Client: What is the target, and how does the starting design sit on it?

Consultant: The target is a DUF357 domain-containing protein from Candidatus Bathyarchaeota, possibly just one domain of it.

Target sequence: MSLDQLVSKYIVSAEHVFDNIEVAKSSVNADVDSVKKVLEFAKAYLEDAKYYRTKKELHVSLTSIAYCEGLLDALRLLGAVKFEWPARRKKKREK

Starting minibinder: NDSPLPEPPPIDQIDDLKKELKKLGRGDVVDAVEDILKAAADDDDDDDDDDILLAAKAKAARILYPVYYFVKRQ

Predicted complex (target, then binder):
């Protein structure tokens, strides 16, 4: 898989997550306003990844989408949001 | 008016973050991050394996630090 294809796959996955993500009700773990601000940072990283991909800065694009994914997973592990990654994680080993 | 996230620490502080999260009862987050890193390392036979590992390391830092930040605030 080329780096461009890898980045594209991650971008598509993140876009799907943003279409389906649910913000959990407030808890002591994370207040809703802070959760929404982290989601805005994650969205900005997604937009950076798309931008840098169009500029053929593929390693910068890859890092940006990884940052986006990290923030989304952090919120999910805290119980602050709910979503599922589409068909991913381990990169299929079925070749 | 707290900033939602402080600037993340350098990547060489990841082990310290893992230790702190275990002390705070969040070893489950550490385990999830280690699974991500292991899956990326298991892909080392492909020509894109360095890229997958780079992405996994960047992702790990962006998981550990925000979780630490929110848990510590409690």
């Amino acid at each position: 898989m080329s780096l461009d294809q890898l980045v594209s796959k991650y971008i598509v996955s993140a876009e799907h997550v943003f279409d389906n993500i649910e913000v959990a009700k407030s808890s002591v773990n994370a207040d809703v306003d802070s959760v929404k601000k982290v989601l805005e940072f994650a969205k900005a990283y997604l937009e950076d990844a798309k931008y840098y991909r169009t500029k053929k800065e593929l390693h910068v694009s890859l890092t940006s989408i990884a940052y986006c994914e990290g923030l989304l997973d952090a919120l999910r592990l805290l119980g602050a949001v709910k979503f599922e990654w589409p068909a991913r994680r381990k990169k299929k080993r079925e070749k | 008016n707290d900033s939602p996230l402080p600037e993340p620490p350098p990547i060489d502080q990841i082990d310290d973050l893992k230790k702190e999260l275990k002390k705070l009862g969040r070893g489950d987050v550490v385990d999830a991050v280690e699974d991500i890193l292991k899956a990326a390392a298991d892909d080392d036979d492909d020509d894109d394996d360095d890229d997958i590992l780079l992405a996994a390391k960047a992702k790990a830092a962006r998981i550990l630090y925000p979780v630490y930040y929110f848990v510590k605030r409690q």

The binder lays its third helix along the target's helices, from Leu3 and His59 past Tyr67 to Leu78. Its second helix meets the target's Leu77, and its opening loop reaches Phe41. All structures and outcomes here are computed predictions, plausible but unconfirmed by measurement. Each variant is compared with the template, the best design so far.

Client: What happens with tyrosine in place of the binder's Arg26, valine for Ala55 and serine for Gln74?

Consultant: That variant scores far below the template. The original residues meet the target's Leu77, Leu62 and Asn29 respectively, but the variant cannot be placed reliably, so the cause is unclear.

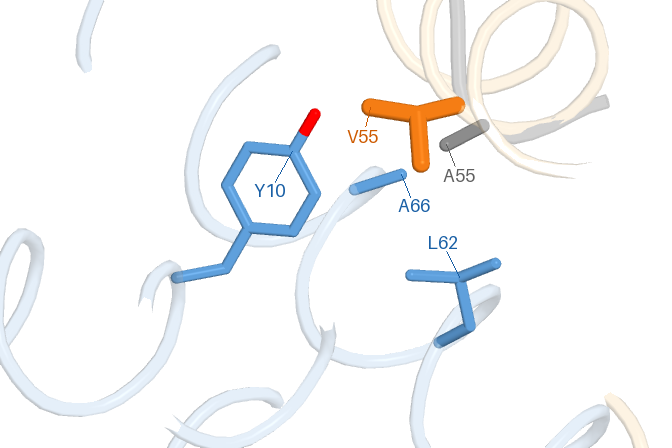
Valine in place of Ala55 near the target's Tyr10, Leu62 and Ala66, with old side chains gray, new ones orange and target residues blue. Only one of the repeated predictions is pictured each time, with dashes for its possible hydrogen bonds; a bond that most other predictions lack is treated as absent in the text.

Client: And proline in place of Asp43, alanine for Val67 and glutamine for Arg73?

Consultant: It scores about level. The smaller alanine loses the target's Ala74 but keeps Leu78, and the other two positions have no lasting contact either way.

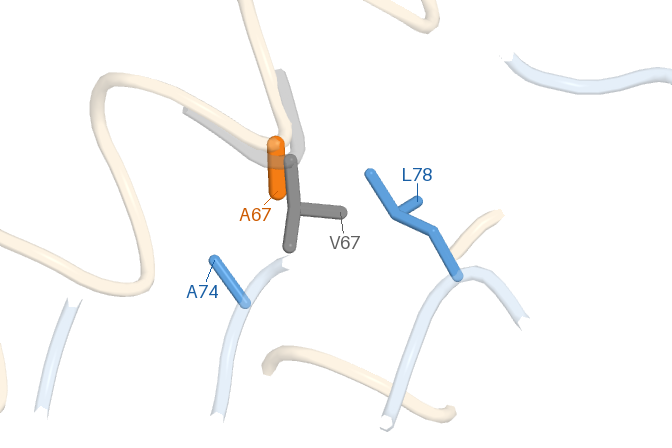
Alanine in place of Val67, by the target's Ala74 and Leu78.

Client: What about arginine in place of Ile36 and lysine for Arg62?

Consultant: The pair scores below the template. Arg36 gains a salt bridge to the target's Asp73, and Lys62 retains the hydrogen bond to its Tyr45, so the contacts don't explain the drop.

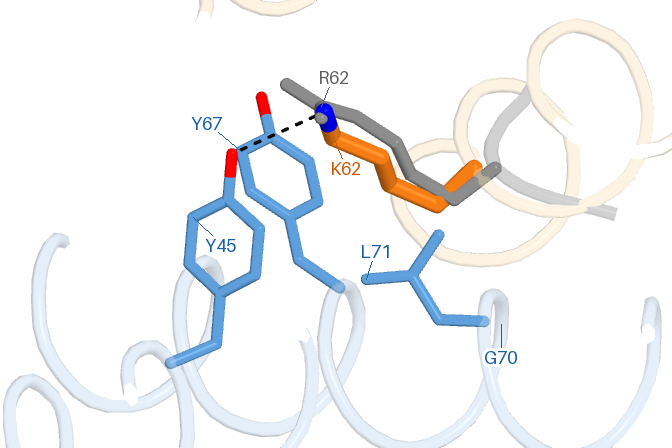
Lysine in place of Arg62, among the target's Tyr45, Tyr67, Gly70 and Leu71.

Client: Suppose glutamate replaces both Asp45 and Asp51, and glutamine replaces Phe70?

Consultant: The result falls far below the template. Phe70 covers the target's Ala30, Ser34, Val38 and Leu78, whereas glutamine reaches only Leu78. Glu51 loses the target's Leu3, and the binder shifts. A polar amide probably suits that largely hydrophobic patch less than a ring does.

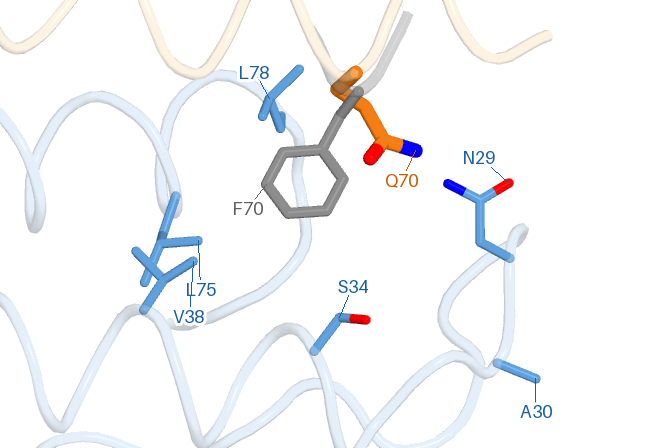
Glutamine in place of Phe70, near the target's Ser34, Val38 and Leu78.

Client: And serine in place of Ala58, with leucine for Phe70?

Consultant: This scores far below too, with no dependable placement. Leucine may be too small for the ring's patch, or serine too polar beside the target's Tyr67.

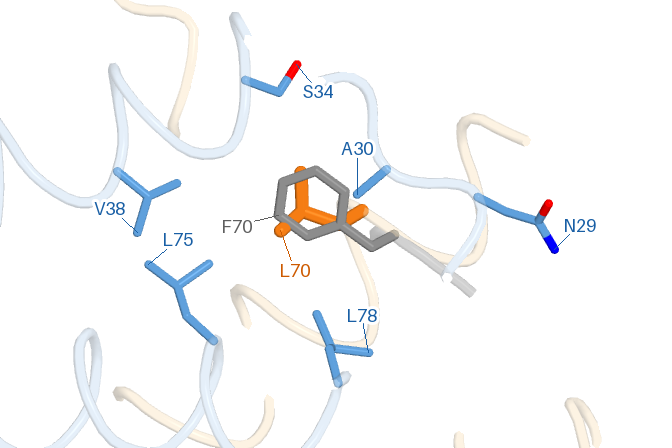
Leucine in place of Phe70, near the target's Ala30, Val38 and Leu78.

Client: How about leucine in place of Asp46 and alanine for Arg73?

Consultant: It comes in below the template. Leu46 finds the target's Leu3 and Leu6, but the binder moves, and its Arg26 and Val29 release the target's Leu77. That loss may outweigh the gain.

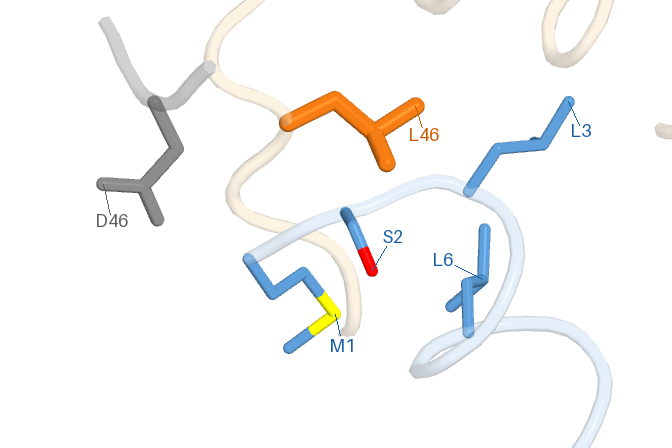
Leucine in place of Asp46 by the target's Leu3 and Leu6, with the old binder laid onto the new pose.

Client: What of glutamine in place of Ile36, leucine for Ala58 and methionine for Arg62?

Consultant: This scores above the template and replaces it. Where alanine met only the target's Tyr67, Leu58 adds Thr63 and Ala66. Met62 trades a hydrogen bond to the target's Tyr45 for contact with Leu71, while Gln36 only grazes Asp73. Fuller hydrophobic packing plausibly outweighs the contacts lost by the binder's Pro4 and Leu5.

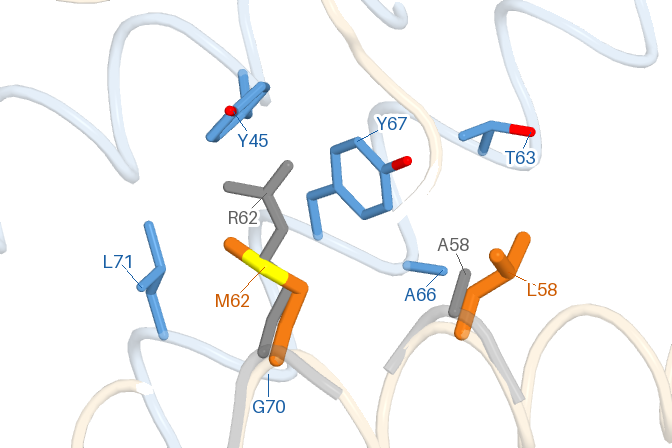
Methionine in place of Arg62 and leucine for Ala58, along the target's Thr63, Ala66, Tyr67 and Leu71.

Client: Then isoleucine in place of Asp2, tyrosine for Glu7 and glycine for Pro8?

Consultant: The score is essentially unchanged. Tyr7 gains packing and a backbone hydrogen bond with the target's Tyr67, but without net benefit.

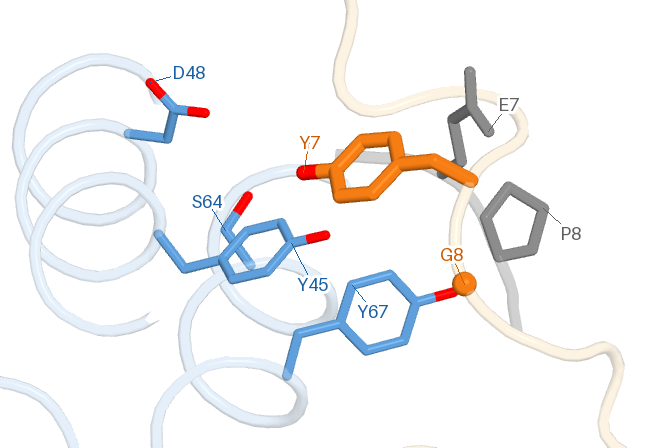
Tyrosine in place of Glu7 and glycine for Pro8, near the target's Tyr45 and Tyr67.

Client: And lysine in place of Pro6, arginine for Ile52 and lysine for Leu58?

Consultant: That lands far below the template, with no trustworthy pose. Ile52 lay against the target's Leu6, and Leu58 against Ala66 and Tyr67. Charge at position 58 may be costly, though the substitutions cannot be separated.

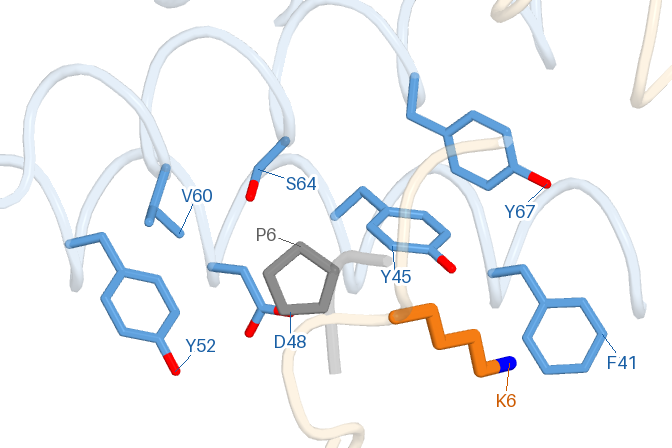
Lysine in place of Pro6, near the target's Phe41, Tyr45 and Tyr67.

Client: What about lysine in place of Pro6 with methionine for Arg26 and glutamine for Leu58?

Consultant: It also scores far below. Lys6 makes a backbone hydrogen bond with the target's Tyr45, but Met26 loses arginine's bond to the Leu77 backbone, and Gln58 merely brushes Thr63. The binder shifts, perhaps because two anchors weaken together.

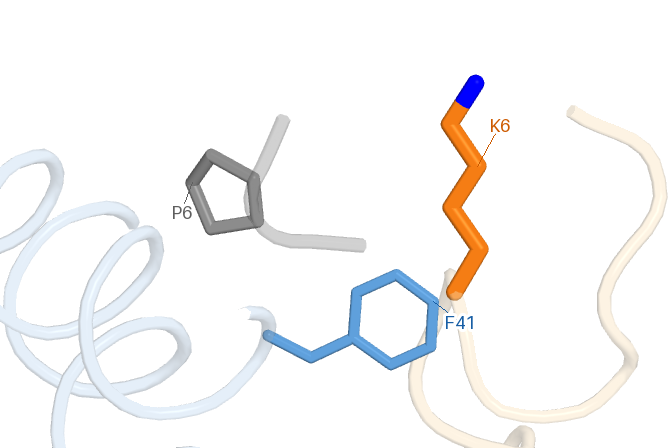
Lysine in place of Pro6 near the target's Phe41, with the old binder laid onto the new pose.

Client: Suppose leucine replaces both Asp48 and Asp51, and threonine replaces Pro66?

Consultant: The variant scores above the template and takes over. Asp48 hardly reached the target, but Leu48 covers its Met1, Ser2, Leu3 and Leu6. Leu51 gives up a hydrogen bond to the target's His59 and nestles against Leu3, His59 and Leu62. Thr66 keeps proline's contacts. This greasy corner likely prefers leucines to carboxylates, which are costly to strip of water.

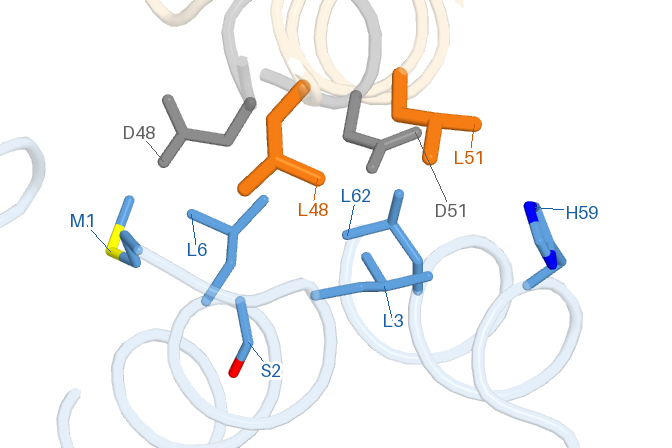
Leucines in place of Asp48 and Asp51, against the target's Met1, Leu3, Leu6, His59 and Leu62.

Client: And methionine in place of Asp2, with lysine for Pro6?

Consultant: Together they score above the template, giving a new one. Met2 rests on the target's Phe41, whereas aspartate only skimmed its Asp48, a like charge. Lys6 retains proline's contacts with the target's Phe41 and Tyr45. Methionine may supply the gain, and lysine alone seems unlikely to explain the earlier drops.

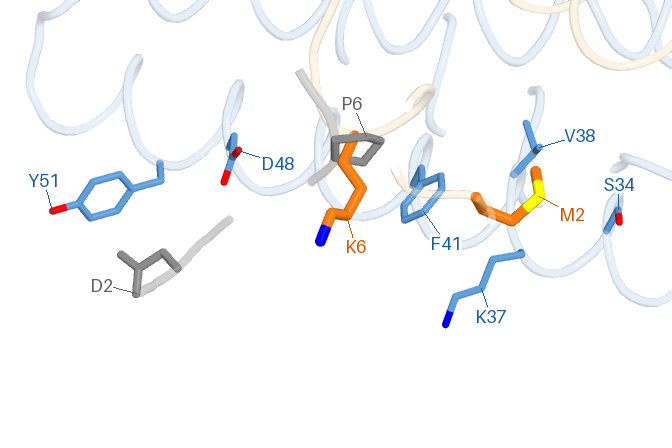
Lysine in place of Pro6 and methionine for Asp2, around the target's Val38, Phe41 and Asp48.

Client: How about glutamate in place of Ala32, lysine for Ile52 and asparagine for Gln74?

Consultant: It scores on a par with the template. Glu32 and Lys52 still lean on the target's Leu77 and Leu6, presumably through their carbon stems, while Asn74 only grazes Val28 and Asn29.

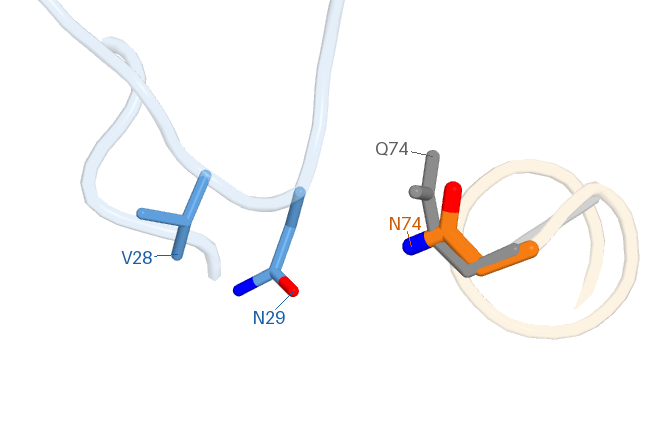
Asparagine in place of Gln74, by the target's Val28 and Asn29.

Client: And phenylalanine in place of Leu5, serine for Glu7 and tyrosine for Asp44?

Consultant: The score hardly moves. Phe5 keeps the target's Phe41 and adds Leu71 and a backbone hydrogen bond with Tyr45. The other two remain peripheral.

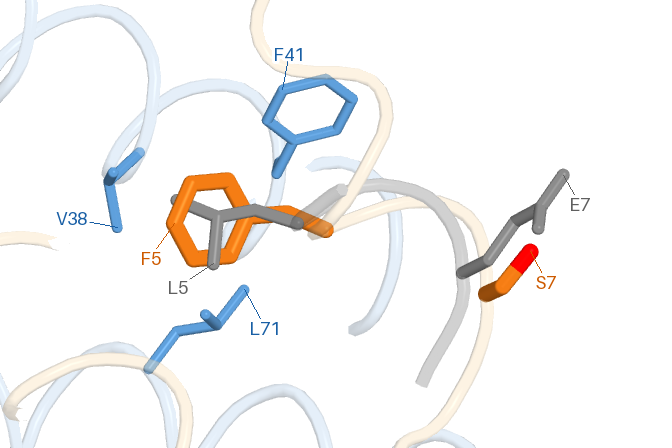
Phenylalanine in place of Leu5 and serine for Glu7, with the target's Val38, Phe41 and Leu71.

Client: What of glycine in place of Asp43 and asparagine for Gln74?

Consultant: These score about the same as the template. Asn74 adds a hydrogen bond to the backbone of the target's Asn29, while the binder's Leu48 and Leu51 lose a little packing.

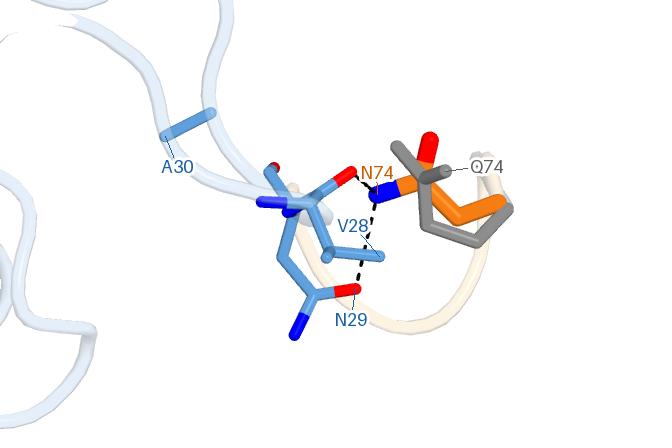
Asparagine in place of Gln74, beside the target's Val28, Asn29 and Ala30.

Client: Then histidine in place of Met62, tryptophan for Val67 and valine for Gln74?

Consultant: That scores far below the template. His62 adds the target's Tyr45, and Val74 loses Asn29. Trp67 extends to the target's Leu77, which the binder's Arg26 and Val29 abandon, so the bulky ring may be crowding them out.

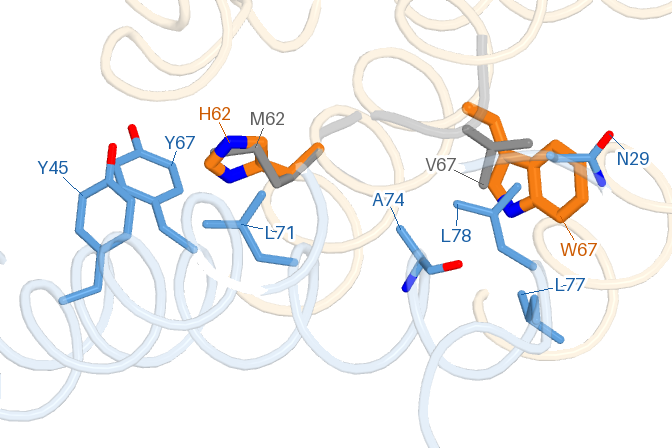
Histidine in place of Met62 and tryptophan for Val67, near the target's Tyr67, Ala74, Leu77 and Leu78.

Client: And threonine in place of Ile63, with asparagine for Gln74?

Consultant: It scores level with the template. Thr63 keeps isoleucine's contacts with the target's Gly70, Asp73 and Ala74, adding a hydrogen bond to the Gly70 backbone. Asn74 makes no lasting contact.

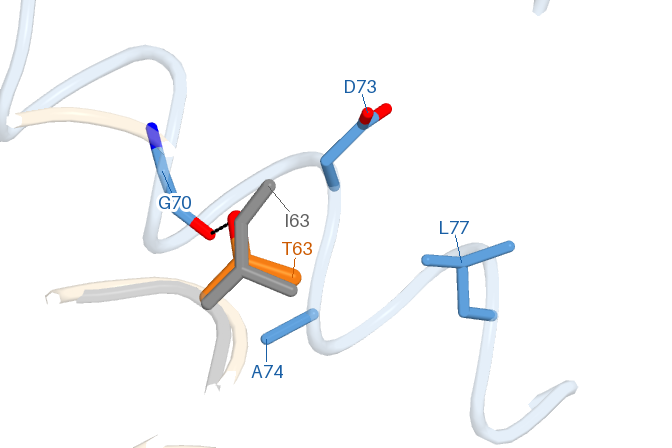
Threonine in place of Ile63, by the target's Gly70, Asp73 and Ala74.

Client: Which design is best overall?

Consultant: The one carrying Met2, Lys6, Gln36, Leu48, Leu51, Leu58, Met62 and Thr66. It scores far above the start, and its interface is predicted with confidence.

Final sequence: NMSPLKEPPPIDQIDDLKKELKKLGRGDVVDAVEDQLKAAADDDDDDLDDLILLAAKLKAAMILYTVYYFVKRQ

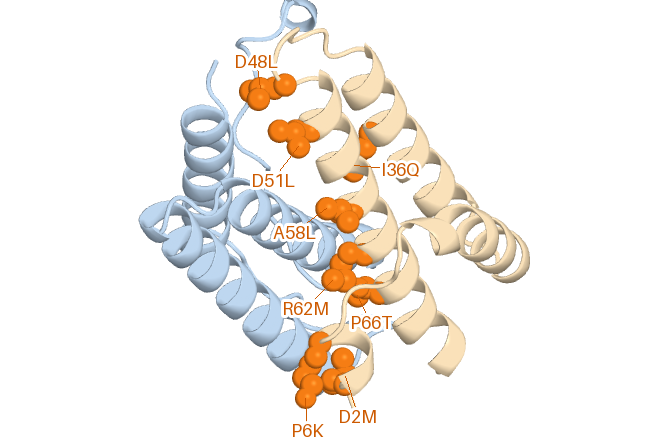
The final complex, target pale blue and binder pale orange, with side chains that differ from the start as orange spheres.

Client: So what does this target want from a binder?

Consultant: The predictions favor a long hydrophobic contact strip, though the substitutions came in groups, so individual roles are inferred. They favor leucines at binder positions 48 and 51 for the target's Leu3 corner, Leu58 and Met62 around its Tyr67, Phe70 over its Val38 and Leu78, and Met2 against its Phe41.

Polar partners sit alongside: the binder's Arg26 bonds to the target's Leu77 backbone, and its Lys59 pairs with the target's Glu69 and Asp73, though Lys59 was never varied. Binder positions 32, 43, 63 and 74 appear tolerant.

The predictions argue against polar or charged residues at 58, replacing Phe70, a bulky ring at 67, and loosening the hold on the target's Leu77. An extra hydrogen bond or salt bridge is no guarantee of stronger predicted binding.